Design review: a minibinder against a Bacteroidota RidA family protein

Target, a RidA family protein from Bacteroidota: MDANGQPSSADMRTQLLLTINNLEELIKSAGYDCKGIVRLNVYTTSVQDFFSTCMEVYQDFLHKHGIKQATPLLEVKGLFATLTVELEATVVR

Starting minibinder, 90 residues: MRRAAFGLQLSISVEDGRERLRIRVAESDDGAAAPRAARALREALALFRKRRRRGPRSLRLFLHYREDDDELPVRISIEDVVVVPVRFEQ

Predicted starting complex, target first:
């Protein structure tokens, strides 16, 4: 957490790790399992930066939960505040 | 003053007899934001499941919370619960 109380000014890789943790907690809290993810979208402010810095973290997450389908990586002009990455999952049970 | 500490968009629908959760999330600036959002989500799910036979086939929630009140700790409010039926013509 930085001094402004906003998402960390940390690089995209750190933001992705924190986002993954939030996603996992929320899915589990809703009574779902991340193994039930049938669609996963990545929104990022830079596809280039995501490929350069985030692939290990992202692939570890996919492997951890057995997510095998293709996951779209979508470049957007901006996200809320200083965010550089967001995740959107569709989960079934 | 108002500040969004955690952005969360989610919806719950039933398609082909199965419940689906769609959730869009980012990092948060508050380590307690995710637990608070999870509680709100569980409450919304309870309401959705209670109405499953006669209610809409989907529920869309926007979970907003504010850190704008210096009288109280950070509070979470659900300002909107939007029921959006699944449309086949989209």
């Amino acid at each position: 957490m930085d001094a402004n109380g906003q998402p960390s000014s940390a690089d995209m890789r750190t933001q992705l790790l924190l986002t993954i943790n939030n996603l996992e907690e929320l899915i589990k809290s809703a009574g779902y399992d991340c193994k039930g993810i049938v669609r996963l979208n990545v929104y990022t402010t830079s596809v280039q930066d995501f490929f350069s810095t985030c692939m290990e973290v992202y692939q570890d997450f996919l492997h951890k939960h057995g997510i095998k389908q293709a996951t779209p990586l979508l470049e957007v002009k901006g996200l809320f505040a200083t965010l550089t990455v967001e995740l959107e999952a569709t989960v079934v049970r | 003053m108002r500040r969004a500490a955690f952005g969360l968009q989610l919806s719950i629908s039933v398609e082909d007899g199965r419940e689906r959760l769609r959730i869009r999330v980012a990092e948060s600036d508050d380590g307690a934001a995710a637990p608070r959002a999870a509680r709100a989500l569980r409450e919304a799910l309870a309401l959705f499941r209670k109405r499953r036979r006669r209610g809409p086939r989907s529920l869309r929630l926007f979970l907003h919370y504010r850190e704008d009140d210096d009288e109280l700790p950070v509070r979470i409010s659900i300002e909107d619960v939007v029921v959006v039926p699944v449309r086949f013509e989209q």

The site combines a target strand, V85 to V92, a helix face running from Q15 to A30, and a loop carrying F80, T82 and L83. The binder's second strand pairs with the target strand through backbone hydrogen bonds, while its first helix lies against the target helix.

All structures and binding effects here come from computed models of the complex, not from measurement. Each variant is compared with the template, the best design up to that point.

1. Variant L21→R + R24→I is predicted to lower affinity sharply. In the template, binder L21 rests against target Y32, and binder R24 forms a salt bridge with target E86. The variant has no reliable placement. A charge in a nonpolar site and the removal of a salt bridge are both plausible causes.

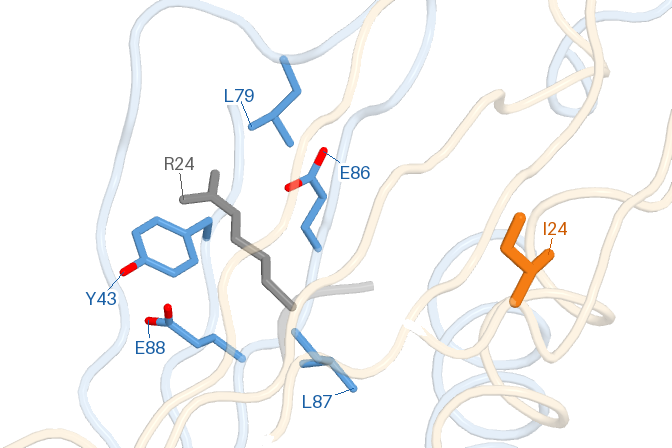
R24→I overlaid on the template's pose near target Y43, E86 and E88, with the old side chain gray, the new one orange and target residues blue. Each close-up shows one of several predicted models, with close polar atoms joined by dashes; some don't hold up in repeat predictions, and the text doesn't count them.

2. The L21→W + P35→R variant's predicted binding underperforms the template. Again, no dependable pose emerges. Binder P35 only grazes target E25 in the template, so suspicion falls on tryptophan being too bulky beside target Y32, although the edits are not tested separately.

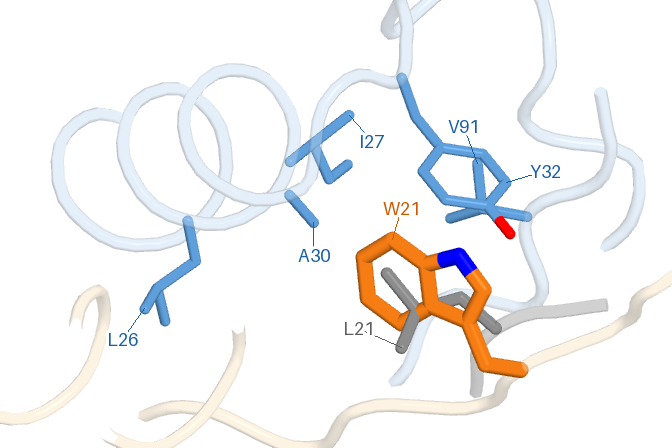
L21→W among target I27, A30, Y32 and V91.

3. The A26→G + E27→M change seems to help predicted binding. Binder M27 keeps the contact with target L18 and the backbone hydrogen bond to target T19, while G26 gives up alanine's packing against target L83 and E86. Methionine plausibly suits the nonpolar L18 better than glutamate does, but either edit could contribute. Both enter the template.

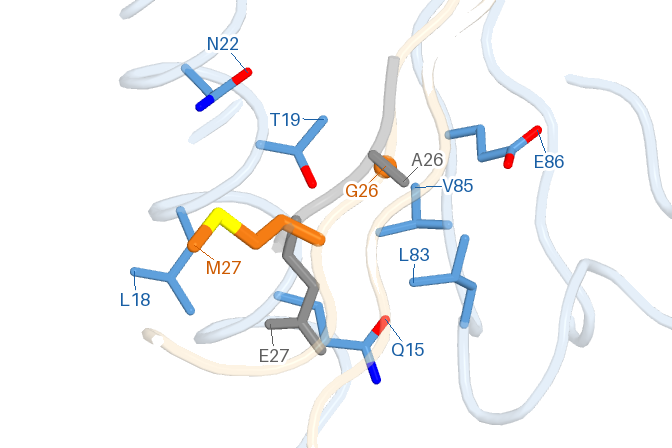
E27→M and A26→G beside target L18, T19, N22 and L83.

4. Variant F6→L + R18→T is modelled as affinity-lowering. Binder F6 lies against target N22, which the smaller leucine hardly reaches, and position 18 is marginal before and after. The backbone bond between binder S28 and target A10 also disappears, so the cost may be partly indirect.

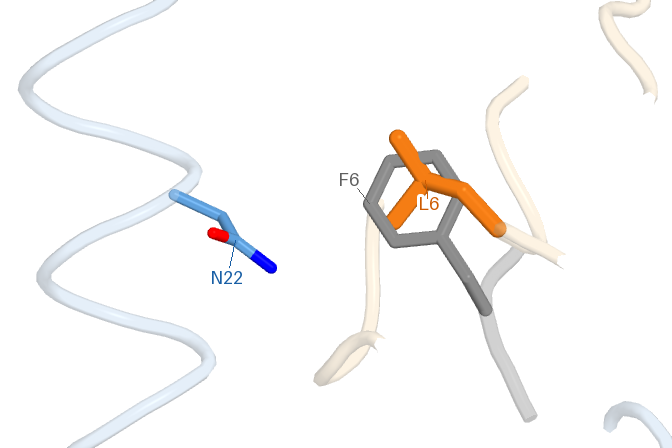
F6→L next to target N22.

5. The E19→R + L21→V + A34→Y variant falls far below the template in predicted binding. It cannot be placed with confidence. Binder E19 normally hydrogen-bonds to target Y32 and pairs with target R93, which arginine would likely repel. Valine may also be too short to replace leucine against target I27, Y32 and V91. The role of tyrosine, replacing an alanine near target N22, is unknown.

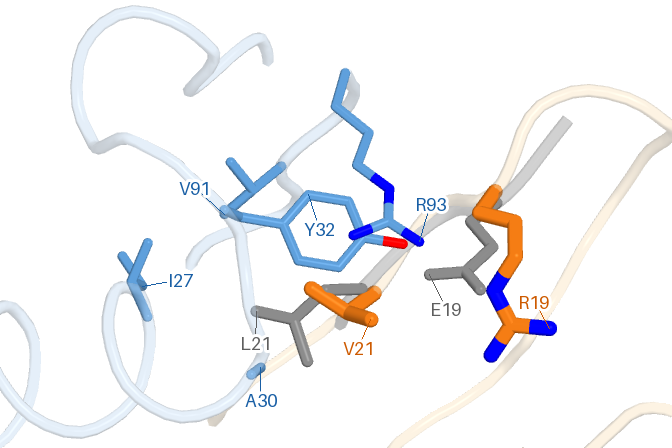
L21→V and E19→R with target I27, Y32, V91 and R93.

6. The V25→F + L45→K change seems to do little to predicted binding. Binder F25 keeps its backbone bond to target L87 and extends its packing from target L23 to T19, N22 and L26. Binder position 45 moves from target A30 to S29. There appears to be room for a ring at 25, but the pair brings no net gain and is not kept.

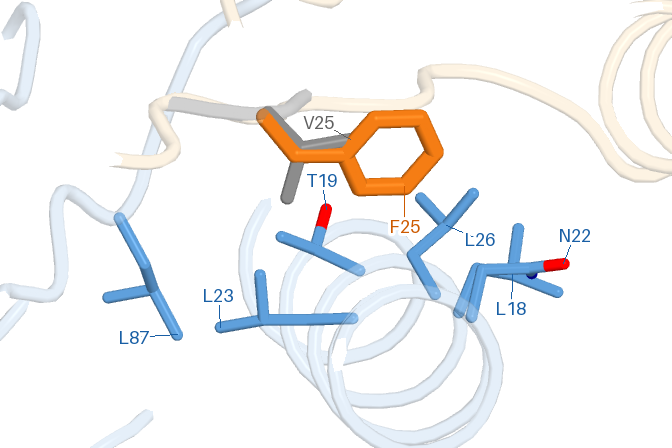
V25→F against target T19, N22, L23 and L26.

7. Variant G7→E + D68→V is predicted to enhance affinity. Neither original residue makes a firm contact, whereas both replacements pack against target F80. Covering this aromatic ring probably outweighs placing binder E7 near the like-charged target E86. Both edits are carried forward.

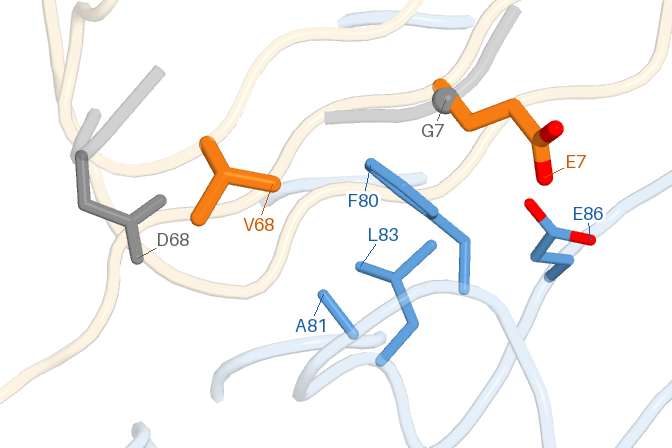
G7→E and D68→V around target F80, L83 and E86.

8. The R20→Y + P85→E variant's computed binding greatly underperforms the template. Binder position 20 switches from target T90 to V92, and position 85 has no stable contact in either form. Binder R24 loses its packing on target E86, and binder V68 leaves target F80, which may explain the drop.

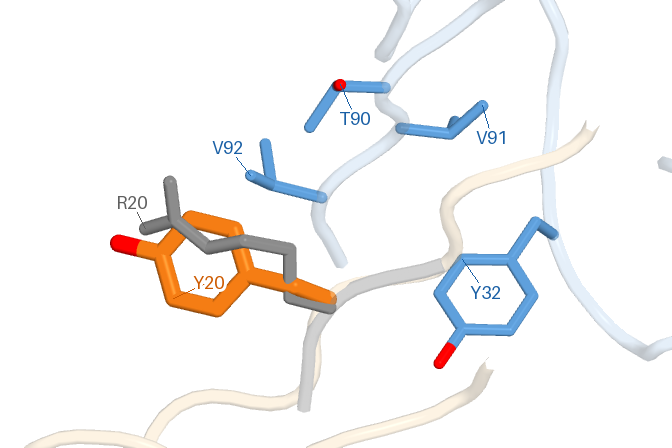
R20→Y near target T90, V91 and V92.

9. The S28→I + R42→E change seems to hurt modelled binding. Binder S28 hydrogen-bonds to target T82 and, through its backbone, to target A10. Isoleucine retains the nearby packing but neither bond, suggesting that this loop needs a small polar residue. Binder position 42 makes no lasting contact either way.

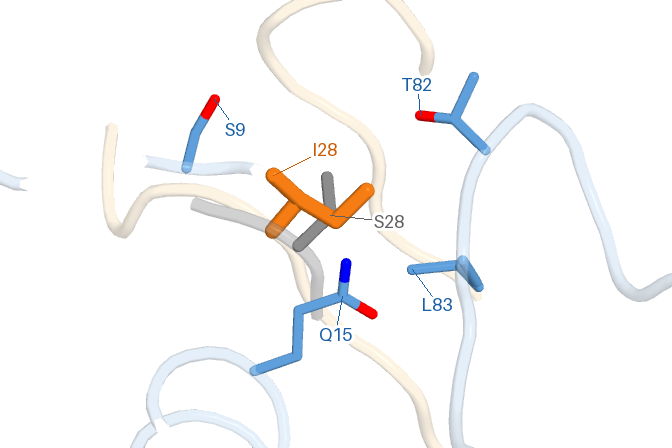
S28→I beside target Q15, T82 and L83.

10. Variant R2→L + L8→W + E19→L is computed to lower affinity. Binder W8 adds contact with target N22, but L19 forfeits the salt bridge to target R93, and L2 loses touch with target S8. The whole pose shifts, and binder A5 leaves target F80 and L83, so the cause is hard to assign.

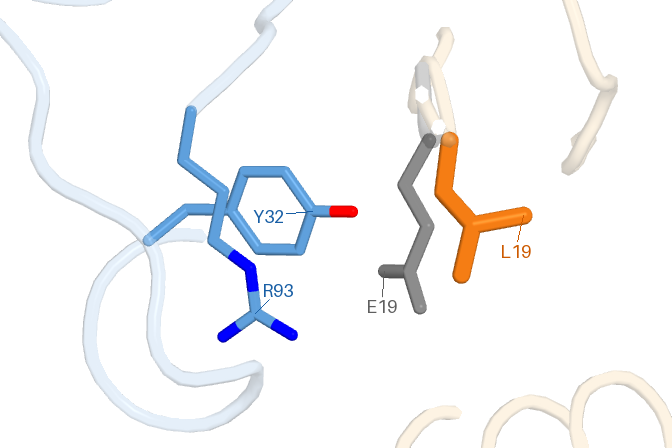
E19→L with target Y32 and R93.

11. The R20→F + M27→V variant trails the template in predicted binding. Binder V27 keeps target L18 and adds packing against target T19 and N22. Binder F20, like the earlier tyrosine, trades target T90 for V92, and binder R24 and V68 lose the same packing as in variant 8. That repetition points toward position 20 without isolating it.

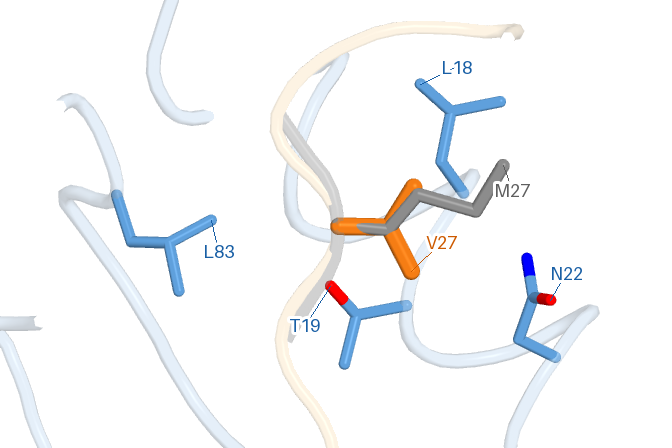
M27→V beside target L18, T19 and N22.

12. The R2→V + R24→Y change seems to hurt predicted binding severely. Binder Y24 still lies against target Y43, E86 and E88, but a hydrogen bond replaces the salt bridge to E86. This acidic patch probably favors a positive charge. Binder V2 also loses contact with target S8.

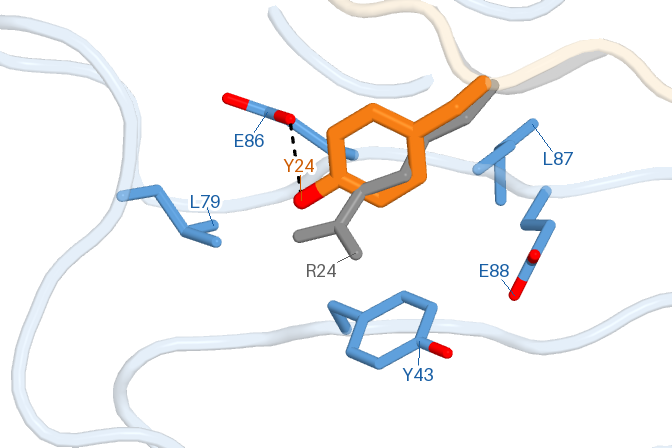
R24→Y among target Y43, E86 and E88.

13. Variant V25→D + A34→L + E67→V is modelled as strongly affinity-lowering. Binder D25 keeps the strand pairing but exchanges packing on target L23 for a hydrogen bond to target N22. Binder L34 gains contact with target E25 and L26, and position 67 remains peripheral. A carboxylate on the strand's hydrophobic face is the likeliest liability.

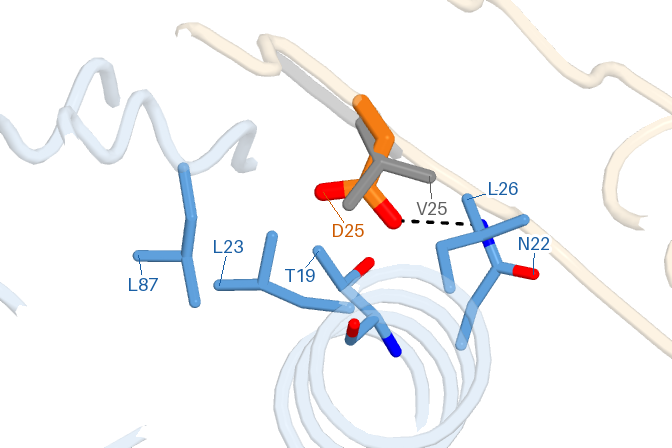
V25→D near target N22, L23 and L87.

14. The S28→L + A34→D variant's expected binding falls well short of the template. Like isoleucine, leucine at binder position 28 loses the bonds to target A10 and T82, reinforcing the case for serine. Binder D34 finds no stable partner and may add to the penalty.

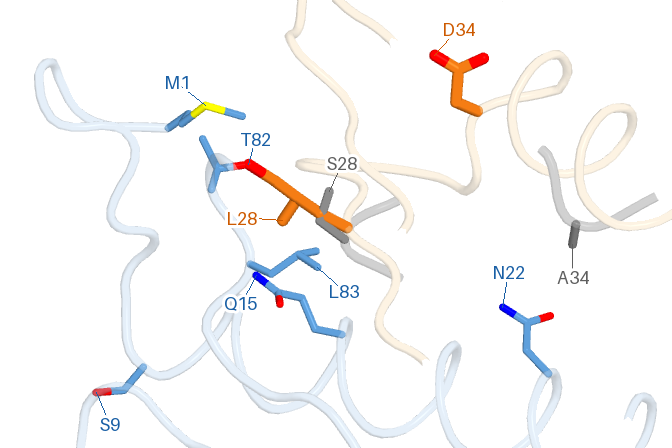
S28→L and A34→D with target Q15, N22, T82 and L83.

15. The E7→R + I12→F change seems to damage predicted binding badly. The local contacts do not explain this, since binder R7 gains a salt bridge to target E86 and F12 settles against target Y32. The cost may lie elsewhere: binder L21 loses packing on target I27 and V91, as does binder I23 on target A89.

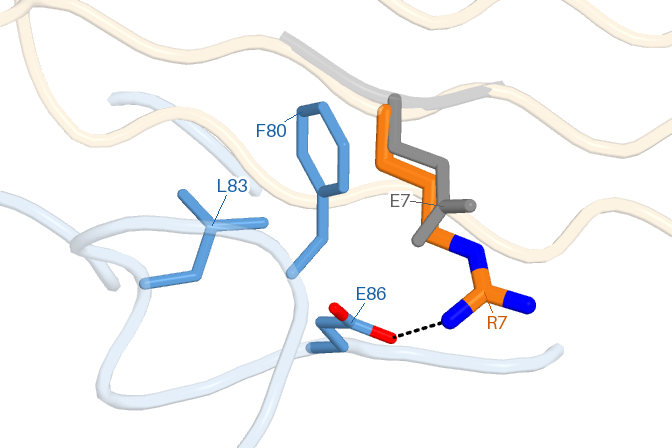
E7→R beside target F80, L83 and E86.

16. Variant F6→I + I23→D is predicted to reduce affinity greatly. No trustworthy pose results. Binder F6 touches the target only lightly in this template, whereas I23 nestles among target L23, L26, I27 and A89. Burying aspartate there would strip water from a charge without offering it a partner, which likely accounts for much of the loss.

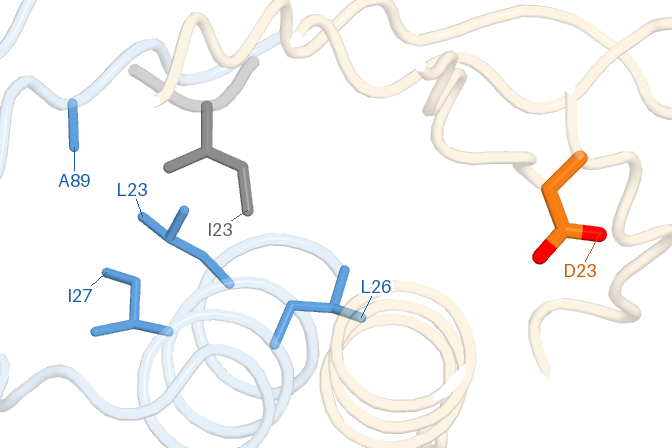
I23→D overlaid on the template's pose among target L23, L26, I27 and A89.

17. The F6→Y + L8→I + R20→H variant underperforms the template by a wide margin in computed binding. Binder Y6 stays peripheral, and I8 keeps contact with target L26. Binder H20 repeats the move from target T90 to V92, and binder R24 again loses packing on target E86. Rings at position 20 appear to unsettle the strand.

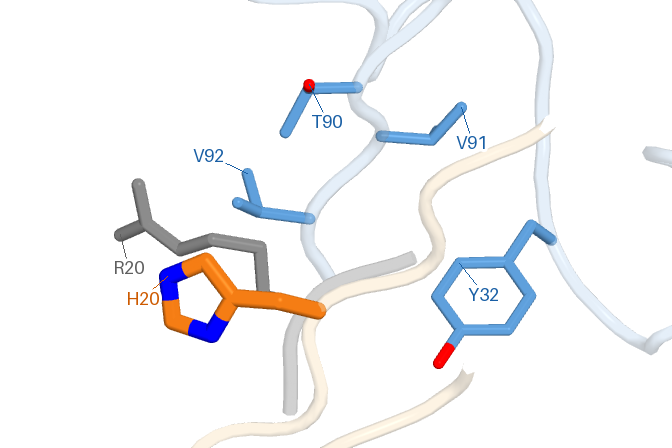
R20→H near target T90, V91 and V92.

18. The F6→Y + L21→N change seems to hurt modelled binding heavily. The binder's placement becomes uncertain. Asparagine is close to leucine in size, but its polar amide is presumably a poor match for target I27, Y32 and V91. A contribution from F6→Y, shared with the previous variant, cannot be excluded.

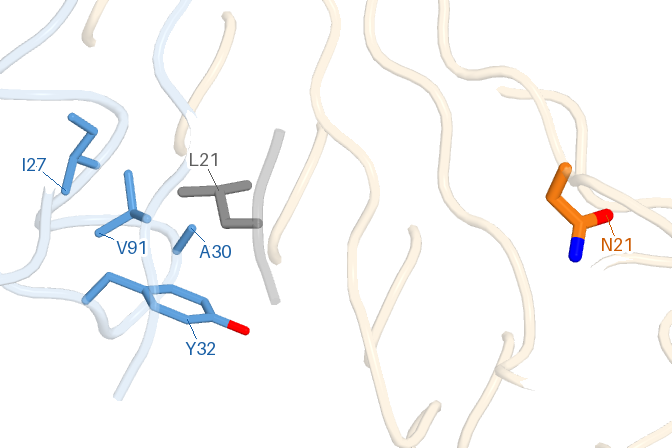
L21→N overlaid on the template's pose beside target I27, Y32 and V91.

19. Variant R2→P + A34→L + R52→L is predicted to enhance affinity. Where binder A34 only brushes target N22, leucine packs against target N22, E25 and L26. Binder L52 removes a positive charge near target R93, while P2 gives up contact with target S8. Fuller helix packing and less repulsion are both plausible gains. A34→L also occurs in variant 13, where its companions may have masked a benefit. All three edits are kept.

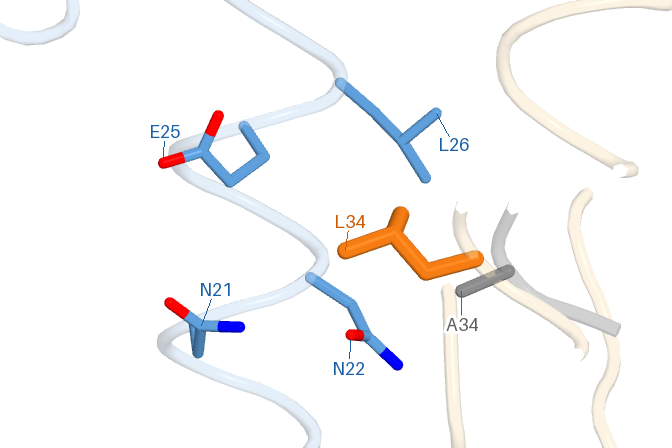
A34→L against target N22, E25 and L26.

The best design is variant 19, which carries R2→P + G7→E + A26→G + E27→M + A34→L + R52→L + D68→V. Its interface is modelled with confidence, and its predicted binding is far better than that of the starting design.

Final sequence: MPRAAFELQLSISVEDGRERLRIRVGMSDDGAALPRAARALREALALFRKRLRRGPRSLRLFLHYREVDDELPVRISIEDVVVVPVRFEQ

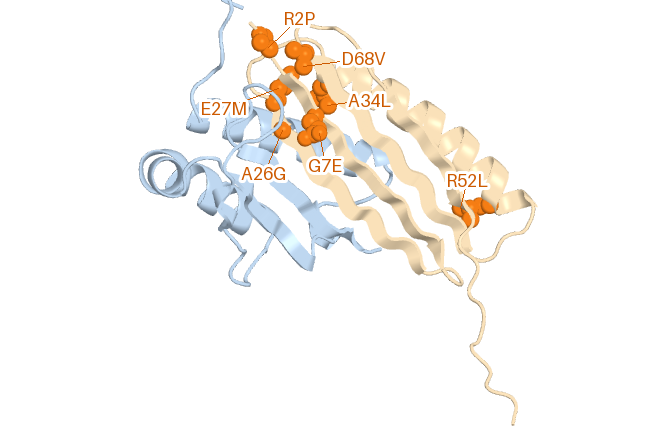
The final complex, with the target pale blue, the binder pale orange and side chains that differ from the start as orange spheres.

The predictions favor a binder strand that pairs with target L87, A89 and V91 and turns hydrophobic side chains toward the target helix. These are leucine at binder position 21, isoleucine at 23, and valine or possibly phenylalanine at 25. Around that core, they favor specific polar partners: binder E19 for target Y32 and R93, binder R22 and R24 for target E88 and E86, and binder S28 for target A10 and T82.

Predicted gains accompany methionine at binder position 27 against target L18, leucine at 34 against the target helix, and side chains at 7 and 68 that cover target F80. The models disfavor replacing binder L21, acids at 23 or 25, rings at 20, bulky hydrophobic residues at 28, and removing the charge at 19 or 24. Every variant combines edits, so these preferences are inferences, best supported at positions 20, 21 and 28, where different substitutions give the same pattern.